The target is a lipocalin/cytosolic fatty-acid binding domain-containing protein from Equus.

Target sequence: MKILLLTLVLGVVCADQEPQSETDYSLTPGEWYTTSIASDDTEKIQENGPLRGYSRRIECISNCSTVAITFYQKINGECRKYIVVGTSTKDDIYKVDFLGENYFQFIFKSSDSLVIYGENVDDEGKVTLVTELLAKEHSVSEQDYQKFKELTEEKGIPAENIEDIINTDDCPN

Starting minibinder sequence: MSFKDLFEALEILEREDKEDPEEYVVYFLRSIKKYALEEIAKEKDEEEKEKEKKEFLEEIKKKASFIGKKYAEEIIEAVESQ

Predicted starting complex, target first:
């Protein structure tokens, strides 16, 4: 198992360097529901937070080089629908305009779930880090939740900043 | 984002239920305008540039009532000024 030990060391270095998950975790269009989110600015993702998004649908244009994303924001109990369009950069990072500039990528996918890492840059240039766990069925396995938690920490967001928001999703389809 | 992609994006928007389209589509339409202007600016052949502008403007005008008259006029004015 000496080859395995060498592989583990190289794997750690590659994990720091590579979101190799981009090619392994390409976008799957369809209906997606946000179950959990995390941020280094928890006020932005708590109840009434401007970045507390409730996903509905991701649609692809031109082999997913362009995407249309439909989601809700909830402010004082009112669901506000948005549709946004974004384009893939050369690094499989998507750029979307919504409350500033957003740069995001898919960093994990299973049969039922998707993990997104994003950075919002507001009009003052402040960067907010966000991770999102999306589900096909309004819930995810414990295994996928633990993966989301691990990935969130790898991005430098404390796991205690995770908000489990699916039970507050009372927005229309 | 090509003009073909821009037209396809507008078809996605057309499928949406439009009780209050101005509010939920504003970011989408601002992006469409930005991408159209970028594509026009990339075209160095003046004859092809004018053809692309005309085709895009015809599509925007056809969809003006659906897009919202204010946003359609904003996009048209921006493109015509290029």
């Amino acid at each position: 198992m000496k080859i395995l030990l060498l592989t583990l060391v190289l794997g750690v270095v590659c994990a720091d360097q590579e979101p190799q998950s981009e090619t392994d975790y390409s976008l799957t269009p369809g209906e997606w529901y946000t179950t959990s989110i995390a941020s280094d600015d928890t006020e932005k993702i708590q109840e009434n937070g401007p970045l507390r998004g409730y996903s509905r649908r991701i649609e692809c244009i031109s082999n997913c080089s362009t995407v249309a994303i439909t989601f809700y924001q909830k402010i004082n109990g009112e669901c506000r629908k948005y549709i946004v369009v974004g384009t893939s950069t050369k690094d499989d990072i998507y750029k979307v305009d919504f409350l500033g500039e957003n740069y995001f990528q898919f960093i994990f996918k299973s049969s039922d779930s998707l993990v997104i890492y994003g950075e919002n840059v507001d009009d003052e240039g402040k960067v907010t880090l966000v991770t999102e766990l999306l589900a096909k069925e309004h819930s995810v396995s414990e295994q996928d939740y633990q993966k989301f938690k691990e990935l969130t920490e790898e991005k430098g967001i404390p796991a205690e900043n995770i908000e489990d928001i699916i039970n507050t999703d009372d927005c229309p389809n | 984002m090509s003009f073909k992609d821009l037209f396809e994006a507008l078809e996605i928007l057309e499928r949406e239920d439009k009780e209050d389209p101005e509010e939920y589509v504003v970011y989408f339409l601002r992006s469409i305008k930005k991408y159209a202007l970028e594509e026009i600016a990339k075209e160095k052949d003046e004859e092809e540039k004018e053809k692309e502008k005309k085709e895009f403007l015809e599509e925007i005008k056809k969809k003006a009532s659906f897009i919202g008259k204010k946003y359609a006029e904003e996009i048209i004015e921006a493109v015509e000024s290029q």

Every structure and binding effect described here is a computational prediction, not a measurement.

Trial 1 tests D5N+A9M on the starting design, and predicted binding drops. In the binder's first helix, Asn5 rests against target Ile61 as Asp5 did, while Met9 reaches target Ile61 and Val85. Binder Met1, however, loses target Thr87, and binder Phe28 loses target Val84, which may outweigh the gain. The starting design remains the current lead.

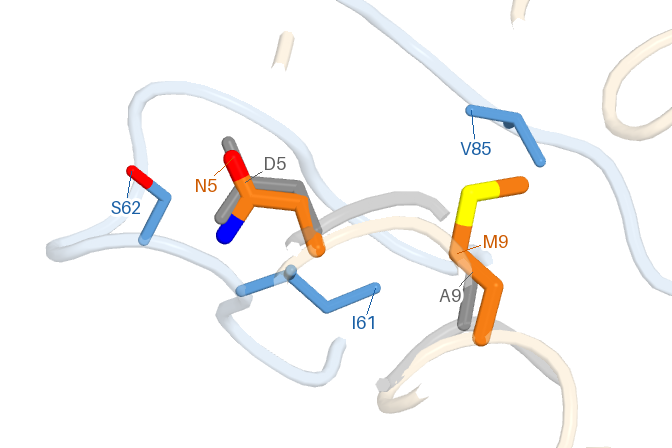
D5N+A9M beside target Ile61, Ser62 and Val85, with old side chains in gray, new ones in orange and target residues in blue. The close-ups each come from a single predicted structure, whose polar contacts are dashed; some don't hold up in repeat predictions, and the text doesn't count them.

Trial 2 examines A9F+E16Y+F28V, and the prediction is greatly reduced binding. Binder Phe9 gains hydrophobic contacts, but Tyr16 gives up salt bridges to target Arg57 and Lys81. Binder Val28 touches only Val85 of the target's Ile83 to Val85 stretch, and the backbone hydrogen bond between binder Tyr24 and target Ile83 disappears. The trial does not separate these effects.

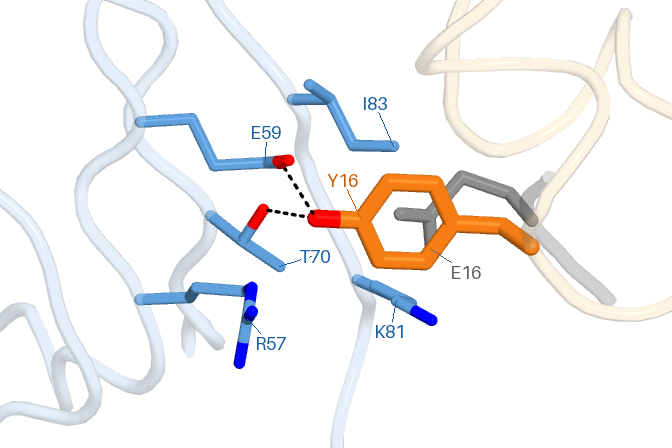
E16Y with target Arg57, Glu59, Lys81 and Ile83.

With A9S+F28Y present in trial 3, the binder's hold is expected to loosen sharply. Neither new residue can be placed reliably, so contacts offer no explanation. Both add a hydroxyl near hydrophobic target side chains, where burying a polar group may be costly.

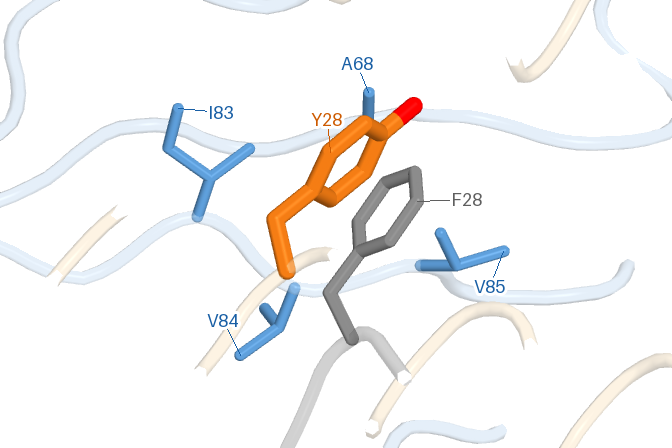
F28Y with target Ala68, Ile83, Val84 and Val85.

In trial 4, modelled engagement of the target by the F7H variant strengthens. Binder position 7, in helix 1, makes no stable target contact with either side chain, so the interface does not explain the gain. This variant becomes the current lead.

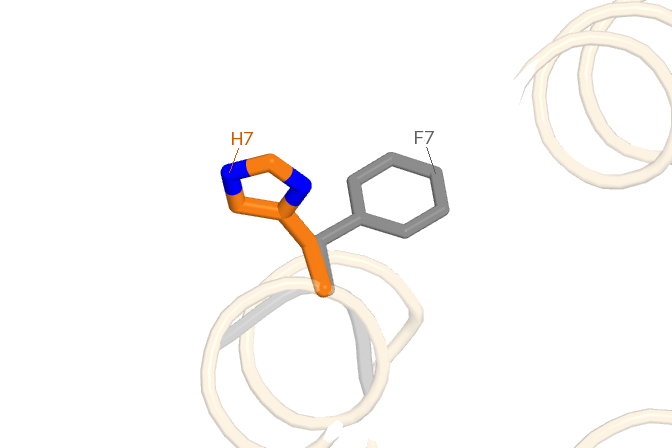
F7H, with no target residue close enough to be drawn.

Trial 5 tests S31G, and computed binding falls. This helix 2 position only grazes target Val85 and Asp97 before and after, while binder Lys34 switches its salt bridge from target Asp97 to Glu101. Glycine's flexibility may destabilize the helix, and the mutation is dropped.

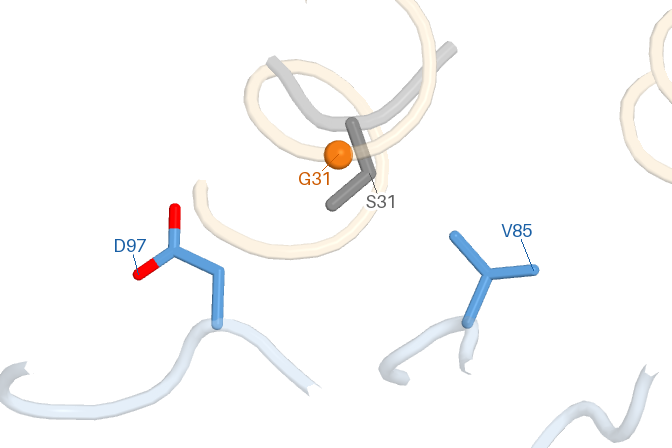
S31G with target Val85 and Asp97.

Trial 6 examines D5V+E8F+E23A, which is predicted to reduce binding greatly. Binder Phe8 spreads over the target strands around Ile61 and Thr66, Val5 moves to target Thr66, and loop residue Ala23 cannot keep the glutamate's hydrogen bond to target Tyr82. The binder shifts, separating its Ile12 from target Ile61 and its Met1 from target Thr66 and Thr87. The new contacts appear to come at the expense of existing ones.

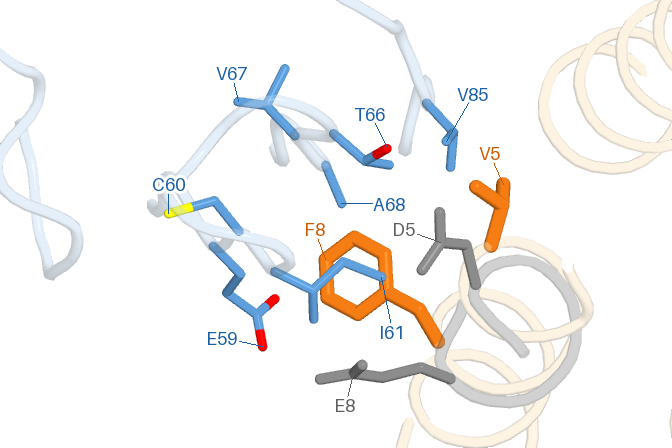
D5V+E8F with target Glu59, Ile61, Thr66 and Ala68.

When E8Y+F28I+K34R is present in trial 7, the predicted hold loosens markedly. Binder Tyr8 and Arg34 keep their predecessors' contacts, but Ile28 does not reach target Val84. Binder Tyr24 also loses target Tyr82 and its backbone bond to target Ile83, suggesting a poorer fit along this strand.

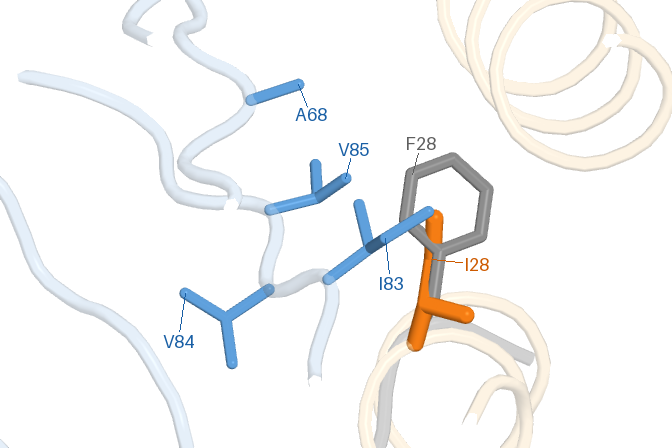
F28I with target Ala68, Ile83, Val84 and Val85.

In trial 8, computed engagement by the I12N+F28I variant wanes steeply, and its placement is uncertain. In the current lead, binder Ile12 lies against target Glu59, Ile61 and Ala68. A polar amide there, together with removal of the ring at binder position 28, plausibly weakens hydrophobic packing from both helices.

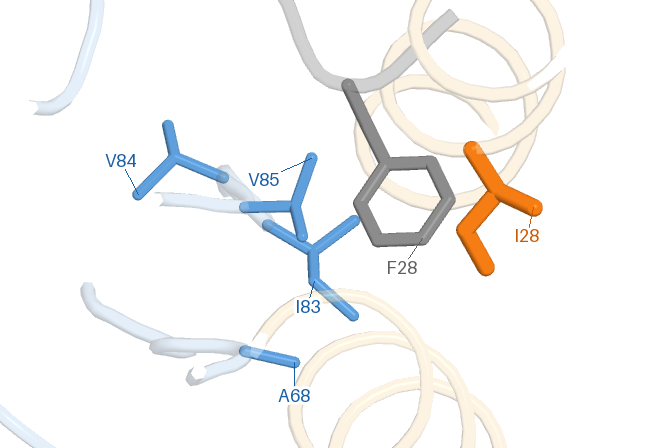
F28I, laid onto the earlier design's pose, with target Ala68 and Ile83 to Val85.

Trial 9 tests Y24W+Y35F, and predicted binding drops sharply. In the binder's loop, Trp24 still lies along target Lys81 to Ile83 but lacks the backbone hydrogen bond. Binder Phe35 touches target Val85 and Thr87 but has no hydroxyl to bond with the latter, and binder Ile12 loses its packing. Either mutation could be responsible.

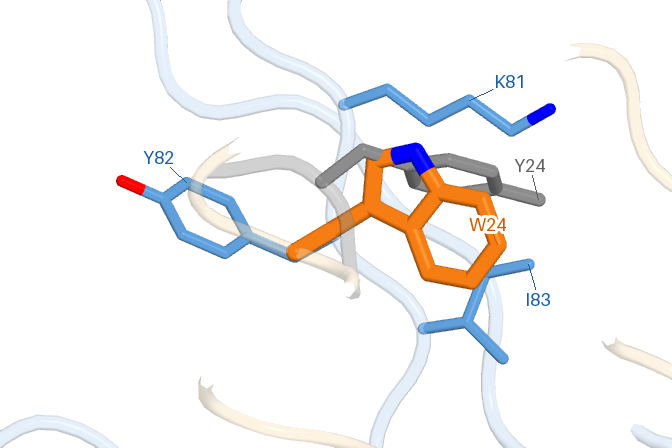
Y24W with target Lys81, Tyr82 and Ile83.

For E23L+Y27K+K34R in trial 10, the prediction is much weaker binding, with no dependable bound arrangement. Leucine cannot reproduce the hydrogen bond from binder Glu23 to target Tyr82. Lysine probably substitutes poorly for binder Tyr27, whose ring meets target Tyr82 and Phe98, although no mutation is isolated here.

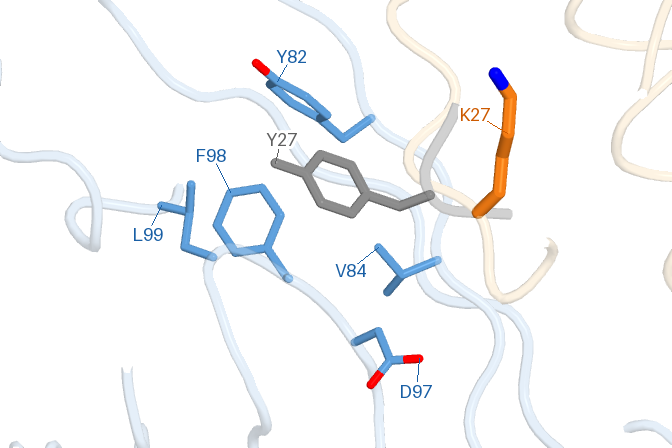
Y27K with target Tyr82, Asp97, Phe98 and Leu99.

With F28V alone in trial 11, the binder's hold is expected to loosen greatly. Valine keeps target Ile83 and Val85 but loses Val84. This isolates binder Phe28 as important, probably because its ring spans a stretch of strand that a short, branched side chain cannot cover.

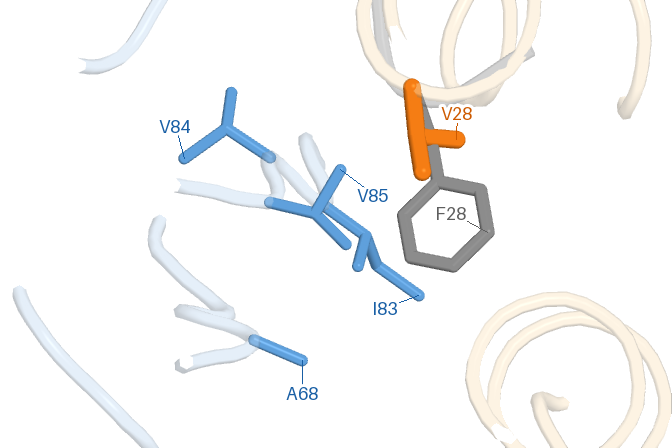
F28V with target Ala68, Ile83, Val84 and Val85.

In trial 12, modelled engagement by the I12A variant weakens severely. No reliable placement emerges, but the size of the loss suggests that binder Ile12 supplies necessary hydrophobic bulk against target Ile61 and Ala68. The F7H variant is still the current lead.

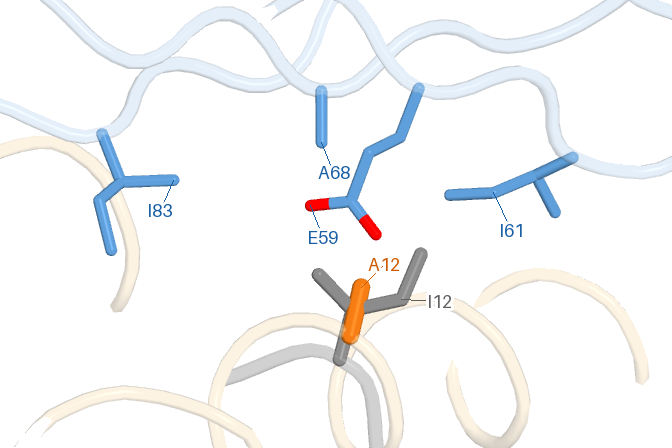
I12A with target Glu59, Ile61, Ala68 and Ile83.

Trial 13 tests Y24D+F66V, and predicted binding rises. Binder Asp24 packs less extensively than tyrosine but keeps the backbone bond to target Ile83, so the ring appears dispensable. Nearby, binder Asp17 gains a backbone hydrogen bond to target Lys81, and binder Glu19 bonds to target Tyr72. Val66, in the binder's third helix, has no lasting target contact, and its share of the gain is unknown. Both mutations enter the current lead.

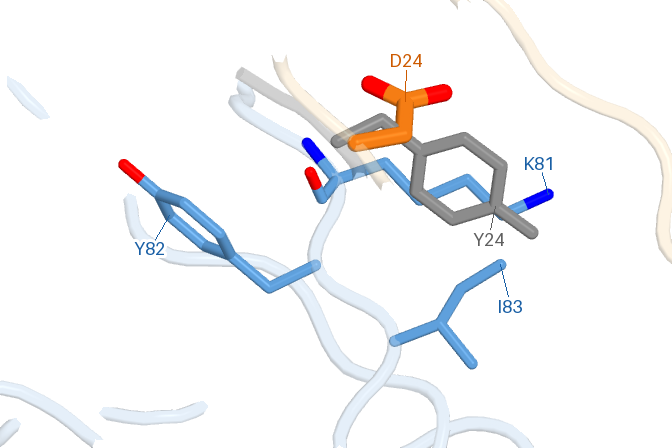
Y24D with target Lys81, Tyr82 and Ile83.

Trial 14 examines E23A alone, and the prediction is enhanced binding. Binder Glu23 by now only brushes the target, so there is probably little to lose by shortening it. Binder Ala23 and Asp20 settle against target Lys81, and binder Glu19 gains a salt bridge to target Arg57, although the hydrogen bonds gained in trial 13 disappear. E23A, earlier discarded as part of trial 6, is carried forward.

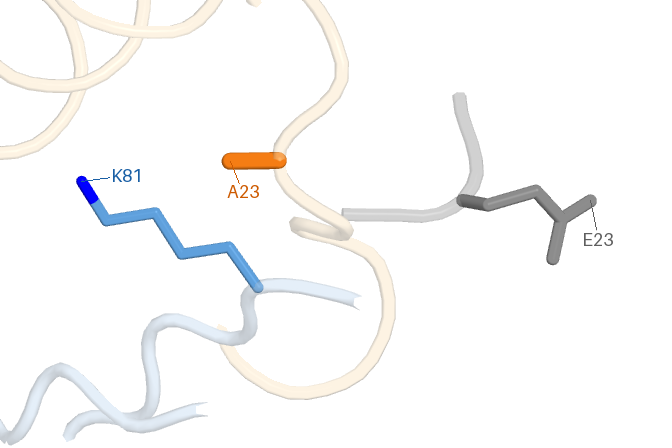
E23A beside target Lys81, with the old binder laid onto the new pose.

With I32M present in trial 15, the computed hold loosens. Binder Ile32, in helix 2, has only a marginal contact with target Val85, and methionine makes no persistent one. So small a difference does not clearly explain the result, and the current lead is kept.

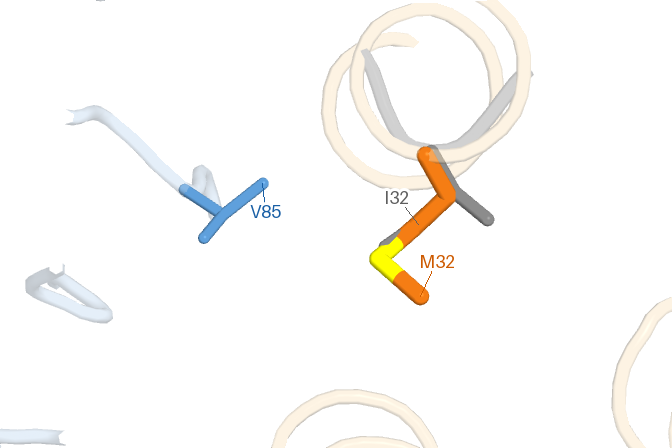
I32M with target Val85.

In trial 16, predicted engagement by the E16V variant stays about the same. Valine in helix 1 keeps the contact with target Ile83 and gives up salt bridges to target Arg57 and Lys81. It also removes a negative charge near target Glu59, which may offset that loss. The current lead does not change.

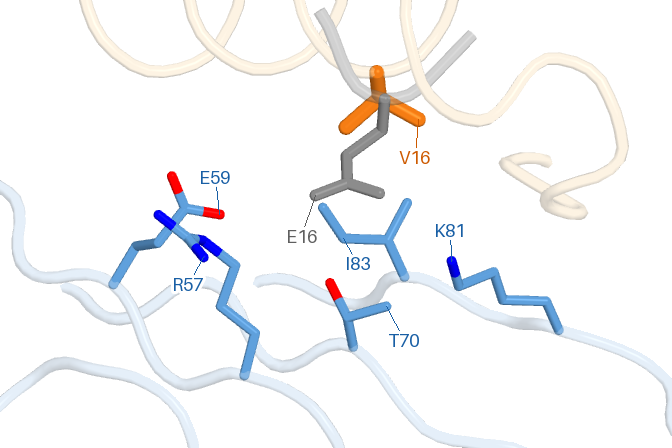
E16V with target Arg57, Glu59, Lys81 and Ile83.

Trial 17 tests E16V+D17L+V25S, and modelled binding rises. Binder Val16 again rests on target Ile83. Binder position 17 has no stable target contact before or after, and loop position 25 still only skims target Ile83. Since E16V alone is about neutral, the gain seems to require at least one of the other mutations, though the contacts do not show why. All three enter the current lead.

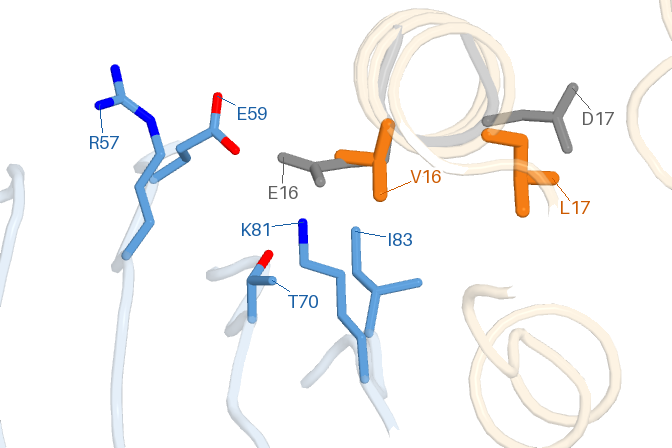
E16V+D17L with target Arg57, Glu59, Lys81 and Ile83.

Trial 18 examines D5K+E8D+F28W, and the prediction is greatly reduced binding. Binder Lys5 leaves target Ile61 for Ser62 and Ser65, and the shorter binder Asp8 scarcely reaches Ile61. Binder Trp28 covers target Ile83 to Val85 and adds Ala68, while binder Ile12 loses target Ala68 and Glu59. The larger ring may crowd Ile12, but the helix 1 mutations could equally contribute.

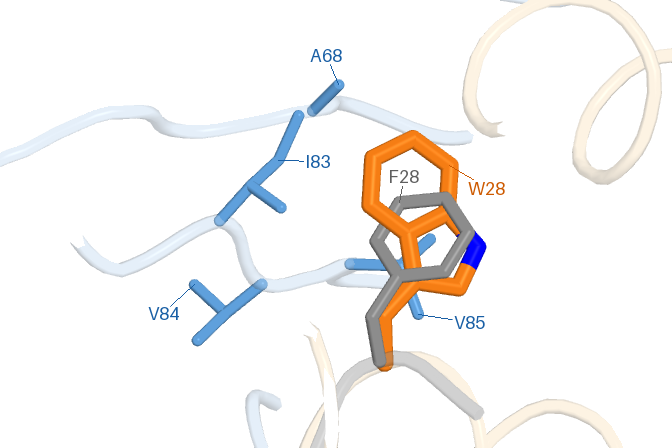
F28W with target Ala68, Ile83, Val84 and Val85.

The best design is that of trial 17. It carries F7H+E16V+D17L+E23A+Y24D+V25S+F66V, has a confidently modelled interface and is predicted to bind far better than the starting design.

Final sequence: MSFKDLHEALEILERVLKEDPEADSVYFLRSIKKYALEEIAKEKDEEEKEKEKKEFLEEIKKKASVIGKKYAEEIIEAVESQ

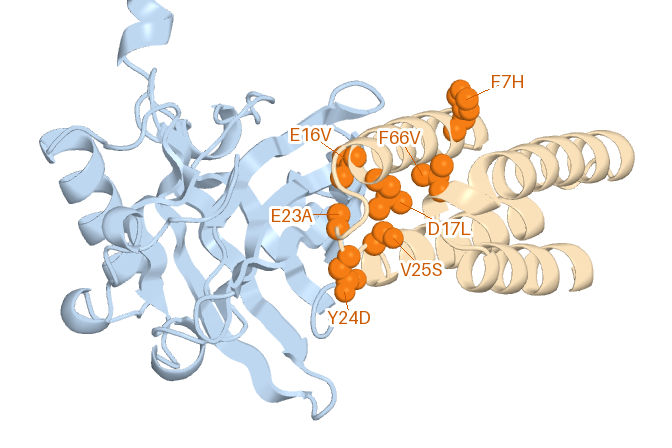
The whole final complex, with the target in pale blue, the binder in pale orange and side chains that differ from the start as orange spheres.

Against this target, the predictions favor two hydrophobic anchors on the strands: isoleucine at binder position 12, against target Glu59, Ile61 and Ala68, and phenylalanine at binder position 28, across target Ile83 to Val85. Around them, the best design retains binder Tyr27 against target Tyr82 and Phe98, binder Tyr35 bonded to target Thr87, and binder Asp5 and Glu8 against target Ile61, although these positions are tested only in combinations.

In the binder's loop, the predictions favor alanine at position 23 and a backbone hydrogen bond from position 24 to target Ile83. Aspartate preserves that bond and, in the final complex, also pairs with target Arg80. Binder position 16 accepts either glutamate or valine. The predictions argue against shrinking either anchor, and against glycine at binder position 31 or methionine at 32. Less directly, they also disfavor making the anchors more polar, or adding bulk that gains contacts while displacing the existing packing.